Q: The target is a TetR family bacterial regulatory protein from Nocardiaceae.

Target sequence: MSSEGADSAGSARRRARPQRHYLPGEARRDRILDVAVDHFSRFGYAGSSLARIAAGAGVSDAGVLHHFRTKRELFDAVIDLREQAFVGEGFELPQTVHDLFRQLARSVRNSVQRPELVRLRAVLSGEALLESNPAGERLRGNLAWIISHLVPIVERGVESGELRPEVEPRQVVLQLMALNDGLRNQWVTSPEIVDLPNDFEAAADALLRSITADGSGLSS

Starting minibinder: MREFDPSDRDYLLDLFAEYRKRKYYGLDPSEVYDEIMSYLSENFDDDTSSLVLFLFYFLFGVRLDR

Predicted complex (target, then binder):
């Protein structure tokens, strides 16, 4: 694959970016994975089977085994497939903590366009609590990783005066992630009560107002 | 170090898609991982790089592992 025009100079020394190339069987693998997302989101790891997923995808058991030797291998591939609605034009690097919160709220709003993926995340986060469940193995260290990658922008917000000087960056990240995870799970189980995009936005706004030096939130 | 702009985003999106494709099909993603990390380290400070990696994880579900 070749790179797009704007990045061609930056990548010229490394390699040509290959154009998307479909191998024989890629469409079948993708169909198997789509069915697997649905099955795992409804039944979890333990309640799903390769045979039922094969049947749902319209392929033989041998056809599934050609791509995935075990349920665990298929599950790992499903976990790696976490695609939300495309956000190409909407992805901008936030310059401030306000911008970060706005971008996260926008992402949560877009996520409901693929509710099966939201449900999958909720199911897997619950299964990750069980001993020896593959979801737990996949999610190990995830919170520490998130903290290490988000704390710097929050620290810059404190240093710049955007946030109050007593704000603890780690606590901000923990609370923001707790709101994201908790409201997602509540929406999955009680969609008639929780309006995920608006309820996350309201919660994020309240958190932001509590930490900004001027009391401003997402809008003001 | 320079500002992150839409051409950086688009370049990294292509690399992340290739990284995901390689993981998906059981191919070795190491070369793409190294290219992503080199691009970030050559062009941006550590804080910017960390935020970019988080956003790709949060928006697209891709956490880089070797």
């Amino acid at each position: 694959m070749s790179s797009e025009g704007a990045d061609s100079a930056g990548s010229a020394r490394r390699r040509a970016r290959p154009q998307r190339h479909y191998l024989p069987g890629e469409a079948r693998r993708d169909r198997i994975l789509d069915v697997a997302v649905d099955h795992f989101s409804r039944f979890g790891y333990a309640g799903s089977s390769l045979a039922r997923i094969a049947a749902g995808a319209g392929v033989s058991d041998a056809g599934v085994l050609h791509h995935f030797r075990t349920k665990r291998e298929l599950f790992d591939a499903v976990i790696d497939l976490r695609e939300q609605a495309f956000v190409g034009e909407g992805f901008e690097l936030p310059q401030t903590v306000h911008d970060l919160f706005r971008q996260l709220a926008r992402s949560v709003r877009n996520s409901v366009q693929r509710p099966e993926l939201v449900r999958l995340r909720a199911v897997l986060s619950g299964e990750a609590l069980l001993e020896s469940n593959p979801a737990g193995e996949r999610l190990r260290g995830n919170l520490a990783w998130i903290i290490s990658h988000l704390v710097p922008i929050v620290e810059r917000g404190v240093e710049s005066g955007e946030l109050r000087p007593e704000v603890e960056p780690r606590q901000v990240v923990l609370q923001l992630m707790a709101l994201n995870d908790g409201l997602r799970n509540q929406w999955v189980t009680s969609p008639e009560i929780v309006d995920l995009p608006n309820d996350f936005e309201a919660a994020a706004d309240a958190l932001l107002r509590s930490i900004t030096a001027d009391g401003s939130g997402l809008s003001s | 170090m320079r500002e992150f702009d839409p051409s950086d985003r688009d370049y990294l999106l292509d690399l992340f898609a290739e990284y995901r494709k390689r993981k998906y099909y059981g191919l070795d993603p190491s070369e793409v991982y190294d290219e992503i990390m080199s691009y970030l380290s050559e062009n941006f400070d550590d804080d910017t790089s960390s935020l970019v990696l988080f956003l790709f994880y949060f928006l697209f579900g891709v956490r880089l592992d070797r």

A: Every structure and outcome here reflects a computed view of the interface, not a lab measurement.

Q: With F58W, is binding to the target tightened or loosened?

A: Loosened, the prediction suggests. Binder Phe58, in helix 3, rests against target Leu104, Ser107 and Asn180. The larger tryptophan keeps Leu104 but trades the others for Leu100, Ile146, Leu150 and Met177. The binder shifts, and its Asp47 loses a salt bridge to target Arg156. That rearrangement may be the cost here, and the starting design remains the parent sequence.

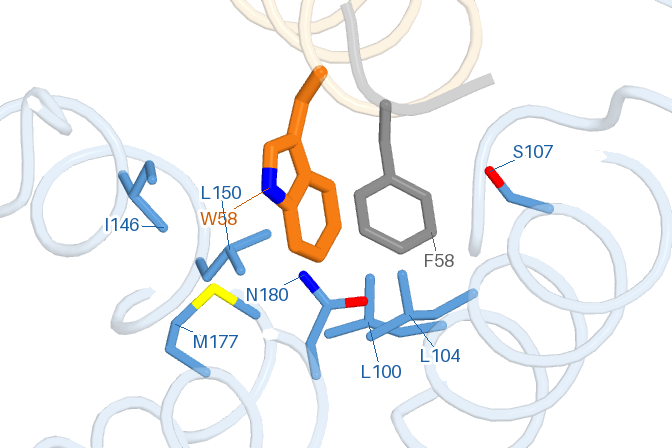
F58W near target Leu104, Ser107 and Met177, with the old side chain gray, the new one orange and target residues blue. Each close-up shows one of several predicted models, with close polar atoms joined by dashes; the discussion ignores those that don't recur across predictions.

Q: Could F58T/V62Q cost the binder some of its grip?

A: Yes, the predicted grip loosens sharply, and no reliable bound arrangement emerges. Small, polar threonine probably cannot fill the space Phe58 occupies beside target Leu104. The binder's loop residue Val62 has no stable contact to lose, but its mutation may still contribute.

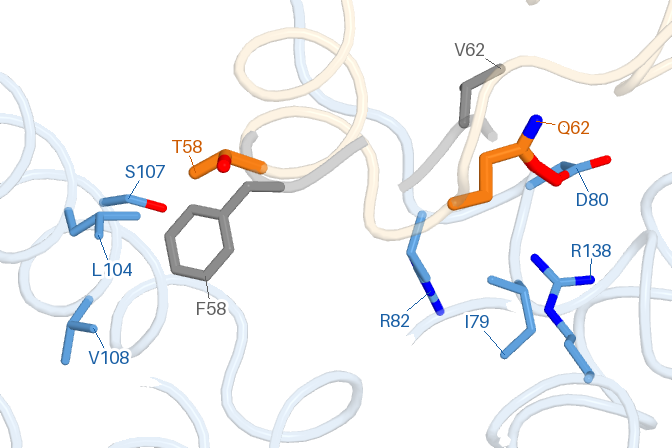
F58T/V62Q, with target residues including Arg82, Leu104 and Ser107.

Q: What is the net effect of D47T on binding?

A: A predicted net gain. In helix 3, binder Asp47 touches target Pro152 and pairs with Arg156. Threonine gives up the charge, but offers a methyl group and nestles against Pro152, Ile153 and Arg156. The binder shifts and its Asp45 takes over the salt bridge, so it seems to add packing while keeping a charge pair. D47T joins the parent sequence.

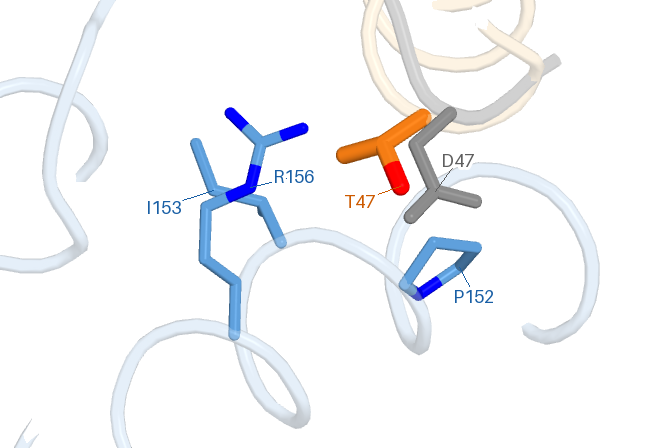
D47T beside target Pro152, Ile153 and Arg156.

Q: How does Y25H look for binding?

A: Unremarkable, with predicted binding about the same. Binder Tyr25, in helix 1, lies against target Glu26 and Arg29. Histidine loses Arg29 but adds a hydrogen bond to Glu26, plausibly an even trade. The parent sequence keeps tyrosine.

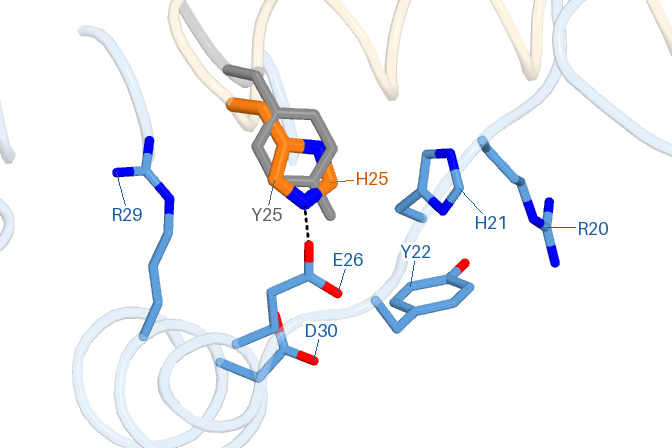
Y25H near target Glu26, Arg29 and Asp30.

Q: Does D46P tighten or loosen binding?

A: It loosens it in the model, so Asp46 stays. Neither residue makes a lasting target contact from this spot in the binder's helix 3, so contacts don't explain the loss. Proline restricts the backbone and might disturb the neighboring Thr47.

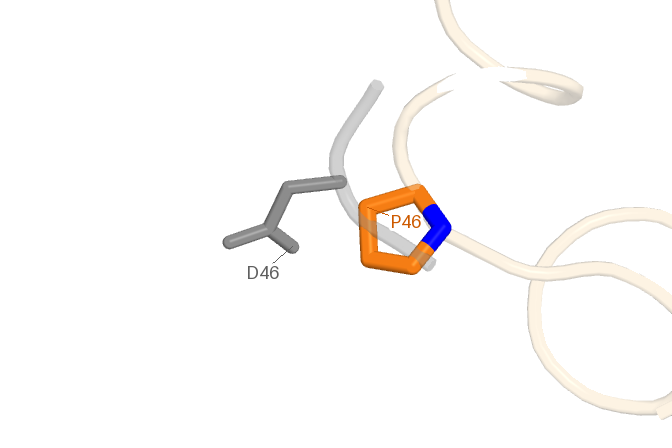
D46P, with no target residue close enough to show.

Q: Could F54Q weaken the binder's hold?

A: Yes, the predicted hold is far weaker. Binder Phe54, in helix 3, sits among target Leu104, Ile146 and Leu150, and with glutamine the binder cannot be placed with confidence. A polar amide is probably a poor match for these hydrocarbon side chains, which offer it no hydrogen bonds.

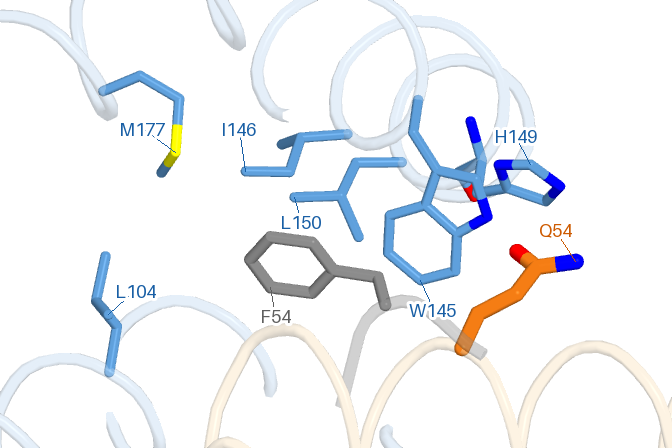
F54Q among target Leu104, Ile146 and Leu150.

Q: What is the net effect of adding R20Q/R22K to the parent sequence?

A: Essentially none is predicted, and neither mutation is kept. Binder Arg20, in helix 1, leans on target Leu81 and hydrogen-bonds to the backbone of Arg82, whereas the shorter glutamine only grazes Asp80, Leu81 and Arg82. Binder position 22 has no regular contact either way. The contacts don't show why the lost hydrogen bond is tolerated.

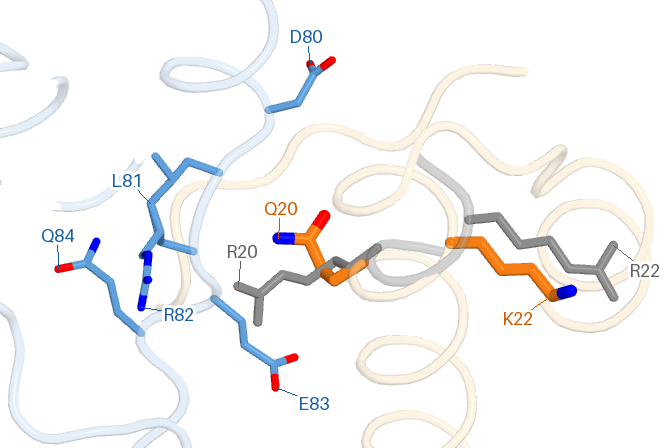
R20Q/R22K, with target Asp80, Leu81 and Arg82.

Q: How does R20I/T47D look?

A: Very poor: computed binding deteriorates greatly. Binder Ile20 meets target Ile79 in place of Leu81 and Arg82, while Asp47 regains its salt bridge to target Arg156 but loses Ile153. The binder moves, its Tyr24 and Tyr25 lose contacts, and its Asp14 approaches the like-charged target Glu83. Undoing D47T probably hurts, though the two mutations cannot be separated here.

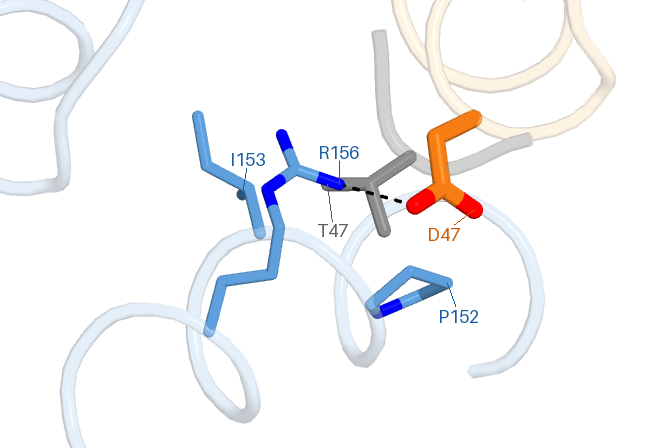
T47D beside target Pro152, Ile153 and Arg156.

Q: With Y24D/Y57I, is binding tightened or loosened?

A: Greatly loosened, by the prediction, with no trustworthy placement of the binder. In the parent sequence, Tyr24 of helix 1 hydrogen-bonds to target Arg29 and Asp30 and touches Leu33 and Leu81. Binder Tyr57, in helix 3, hydrogen-bonds to target Asn142 and lies against Trp145 and Ile146. Losing either ring could be responsible.

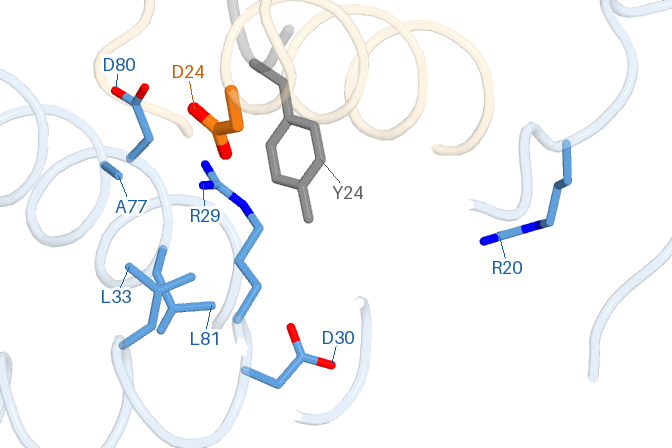
Y24D near target Arg29, Asp30, Leu33 and Leu81.

Q: Could K23R/F54M cost the binder some grip?

A: Yes, a great deal of its predicted grip, and the bound arrangement becomes uncertain. Binder Lys23, in helix 1, only brushes target Asp80, and arginine preserves its charge. Suspicion therefore falls on F54M, although it is not isolated. Together with F54Q, this suggests that the patch around target Leu104 prefers a rigid aromatic ring even to a flexible hydrophobic chain.

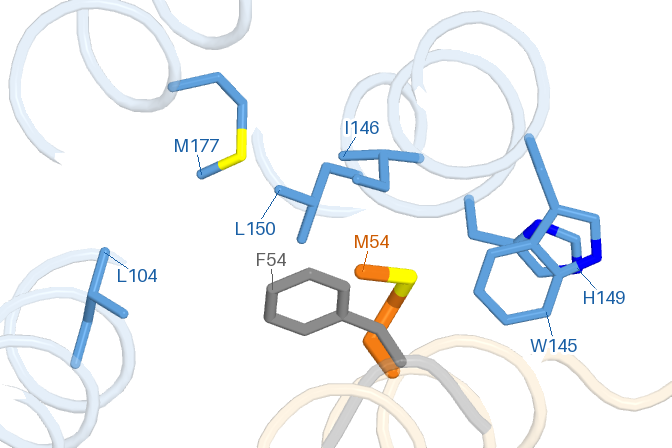
F54M among target Leu104, Ile146 and Leu150.

Q: What is the net effect of R20Q alone?

A: A net loss in modelled binding. Binder Gln20 touches target Gln84, giving up Leu81 and the hydrogen bond to Arg82. Binder Tyr57 gains a hydrogen bond to target Arg121, but Thr47 loses target Ile153, and binder Lys23 nears the similarly positive target Arg138. Since R20Q/R22K comes out level, R22K may compensate in some way.

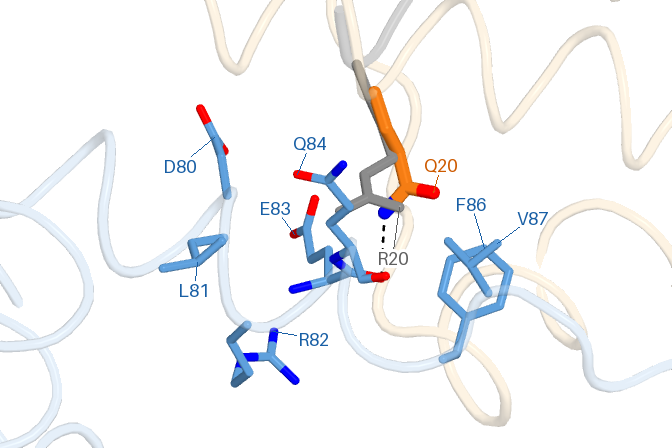
R20Q near target Leu81, Arg82 and Gln84.

Q: How does R63M look for binding?

A: Poor; predicted binding deteriorates. Arg63, in a binder loop, hydrogen-bonds to target Asn142 and lies along Trp145. Methionine touches both, but its side chain cannot donate a hydrogen bond, which likely accounts for the loss.

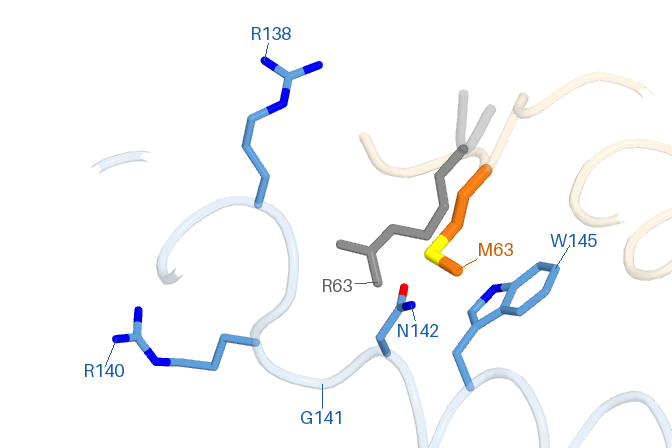
R63M beside target Asn142 and Trp145.

Q: Does R20Y tighten or loosen binding?

A: It is predicted to loosen it greatly. The tyrosine settles against target Asp80 and Gln84, without arginine's hydrogen bond to the Arg82 backbone, and binder Tyr25 loses target Glu26. A stiff ring seems a poor substitute for arginine's long, flexible reach. The parent sequence still carries only D47T.

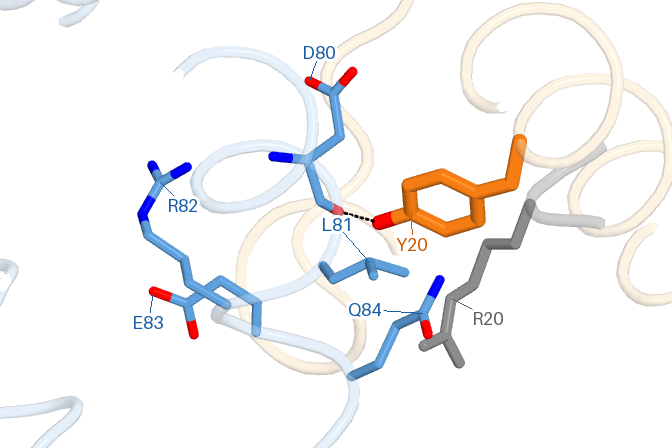
R20Y near target Asp80, Arg82 and Gln84.

Q: Could L27E/F58W cost the binder some of its hold?

A: No, the predicted hold tightens, and both mutations enter the parent sequence. Binder Phe58 touches target Leu104 and Ser107. Tryptophan keeps Leu104, reaches Met177 and Asn180, and hydrogen-bonds to Ser107, though binder Tyr25 loses target Arg29. The binder's loop position 27 makes no consistent contact before or after.

F58W alone lowers predicted binding in the starting design, so context matters. Thr47, Glu27 or both may help the larger ring settle.

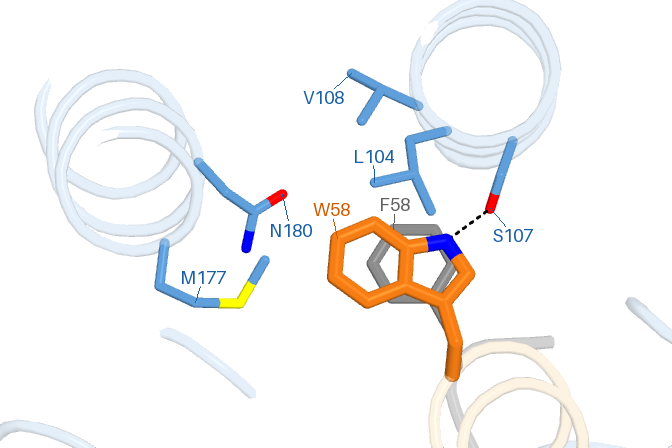
F58W among target Leu104, Ser107, Met177 and Asn180.

Q: What is the net effect of W58I on this parent sequence?

A: A large predicted loss. Isoleucine retains only target Leu104, giving up Met177, Asn180 and the hydrogen bond to Ser107. As in the design containing Thr58, a short, branched side chain probably leaves this pocket underfilled.

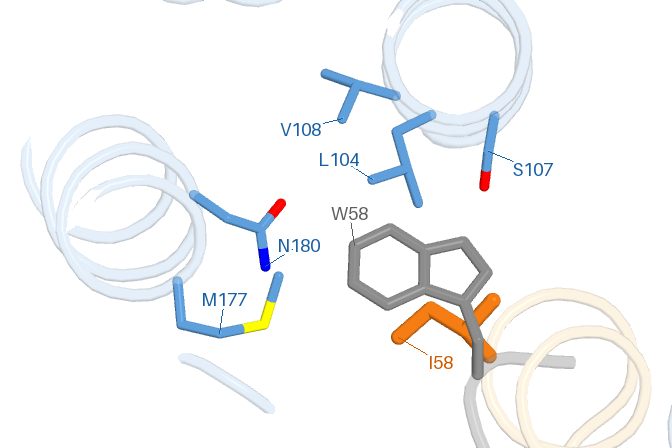
W58I with target Leu104, Ser107, Met177 and Asn180.

Q: How does Y24F/L55M look?

A: Promising: computed binding improves, and both are carried forward. Binder Phe24 stays against target Arg29 and Leu33, loses Leu81, and makes a backbone hydrogen bond to Arg29, which needs no tyrosine hydroxyl. In helix 3, binder Met55 keeps target Phe91 and Pro94 and exchanges Leu93 for Gln103. Both remain hydrophobic and may refine the fit, but neither can be credited alone.

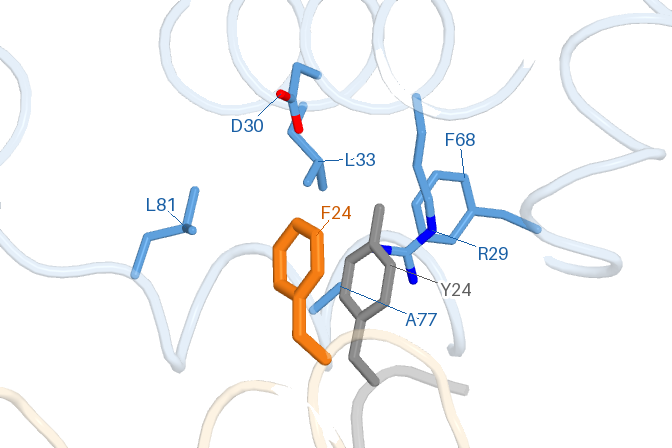
Y24F near target Arg29, Leu33 and Leu81.

Q: With R9Q/Y57H, is binding tightened or loosened?

A: Loosened, according to the model. In helix 1, binder Gln9 preserves arginine's contact with target Phe91 and the hydrogen bond to its backbone, and adds Gly90. Binder His57 still bonds to target Asn142 and touches Trp145, but loses Ile146. The smaller ring is a plausible cause, though removing the charge of Arg9 may also matter.

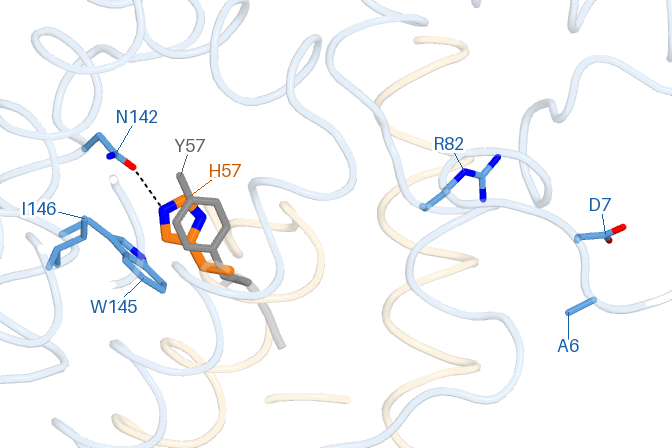
Y57H beside target Asn142, Trp145 and Ile146.

Q: Could F56V weaken the grip?

A: No, the expected grip stays about as before. In the binder's helix 3, valine touches target Phe91 just as phenylalanine does, while binder Arg9 and Leu13 pick up target Gly90 and Phe91, respectively. A large ring seems dispensable here, but the parent sequence retains it.

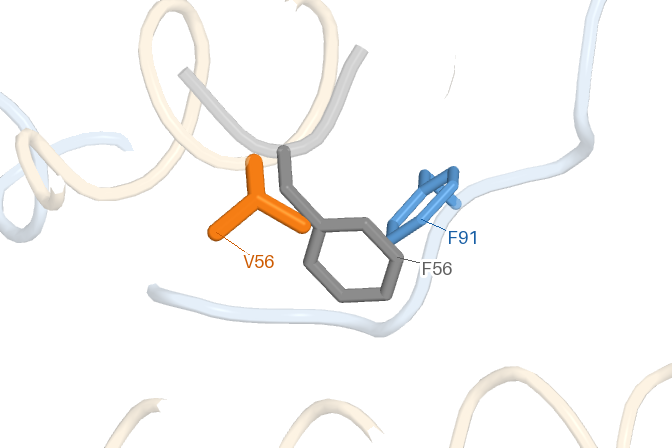
F56V beside target Phe91.

Q: Which design is best overall?

A: The one carrying Y24F/L27E/D47T/L55M/F58W. It is predicted to bind far better than the start, with a confidently modelled interface.

Its sequence: MREFDPSDRDYLLDLFAEYRKRKFYGEDPSEVYDEIMSYLSENFDDTTSSLVLFMFYWLFGVRLDR

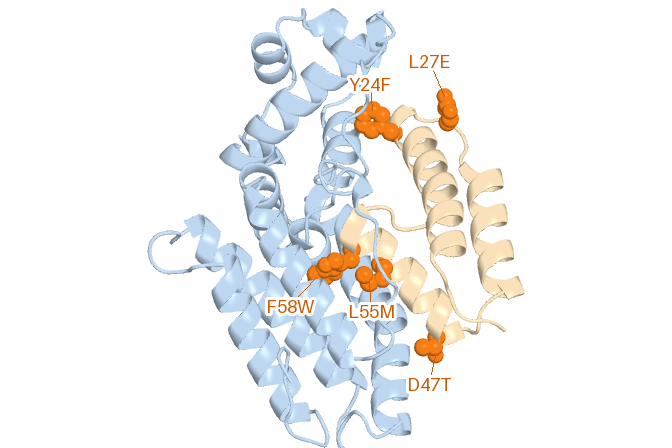
The whole final complex, with the target pale blue, the binder pale orange and side chains that differ from the start as orange spheres.

Q: What does this target want from a binder?

A: The predictions favor a largely hydrophobic face on helix 3. That means Phe54 against target Leu104, Ile146 and Leu150, and a large aromatic at binder position 58, where tryptophan can bond to target Ser107 in a suitable sequence context. At binder position 47, they prefer threonine to aspartate beside target Pro152 and Ile153. Binder Tyr57 and Arg63 each combine a hydrogen bond to target Asn142 with packing against Trp145.

In helix 1, the predictions support keeping Arg20, although it is not among the final design's main contacts. They also favor Phe24 together with helix 3's Met55, while binder positions 25 and 56 tolerate histidine and valine, respectively.

They argue against proline at binder position 46, methionine at 63, small side chains at 58 and giving up the ring at 54. Less certainly, since those mutations come in pairs, they discourage aspartate at 24 and smaller residues at 57.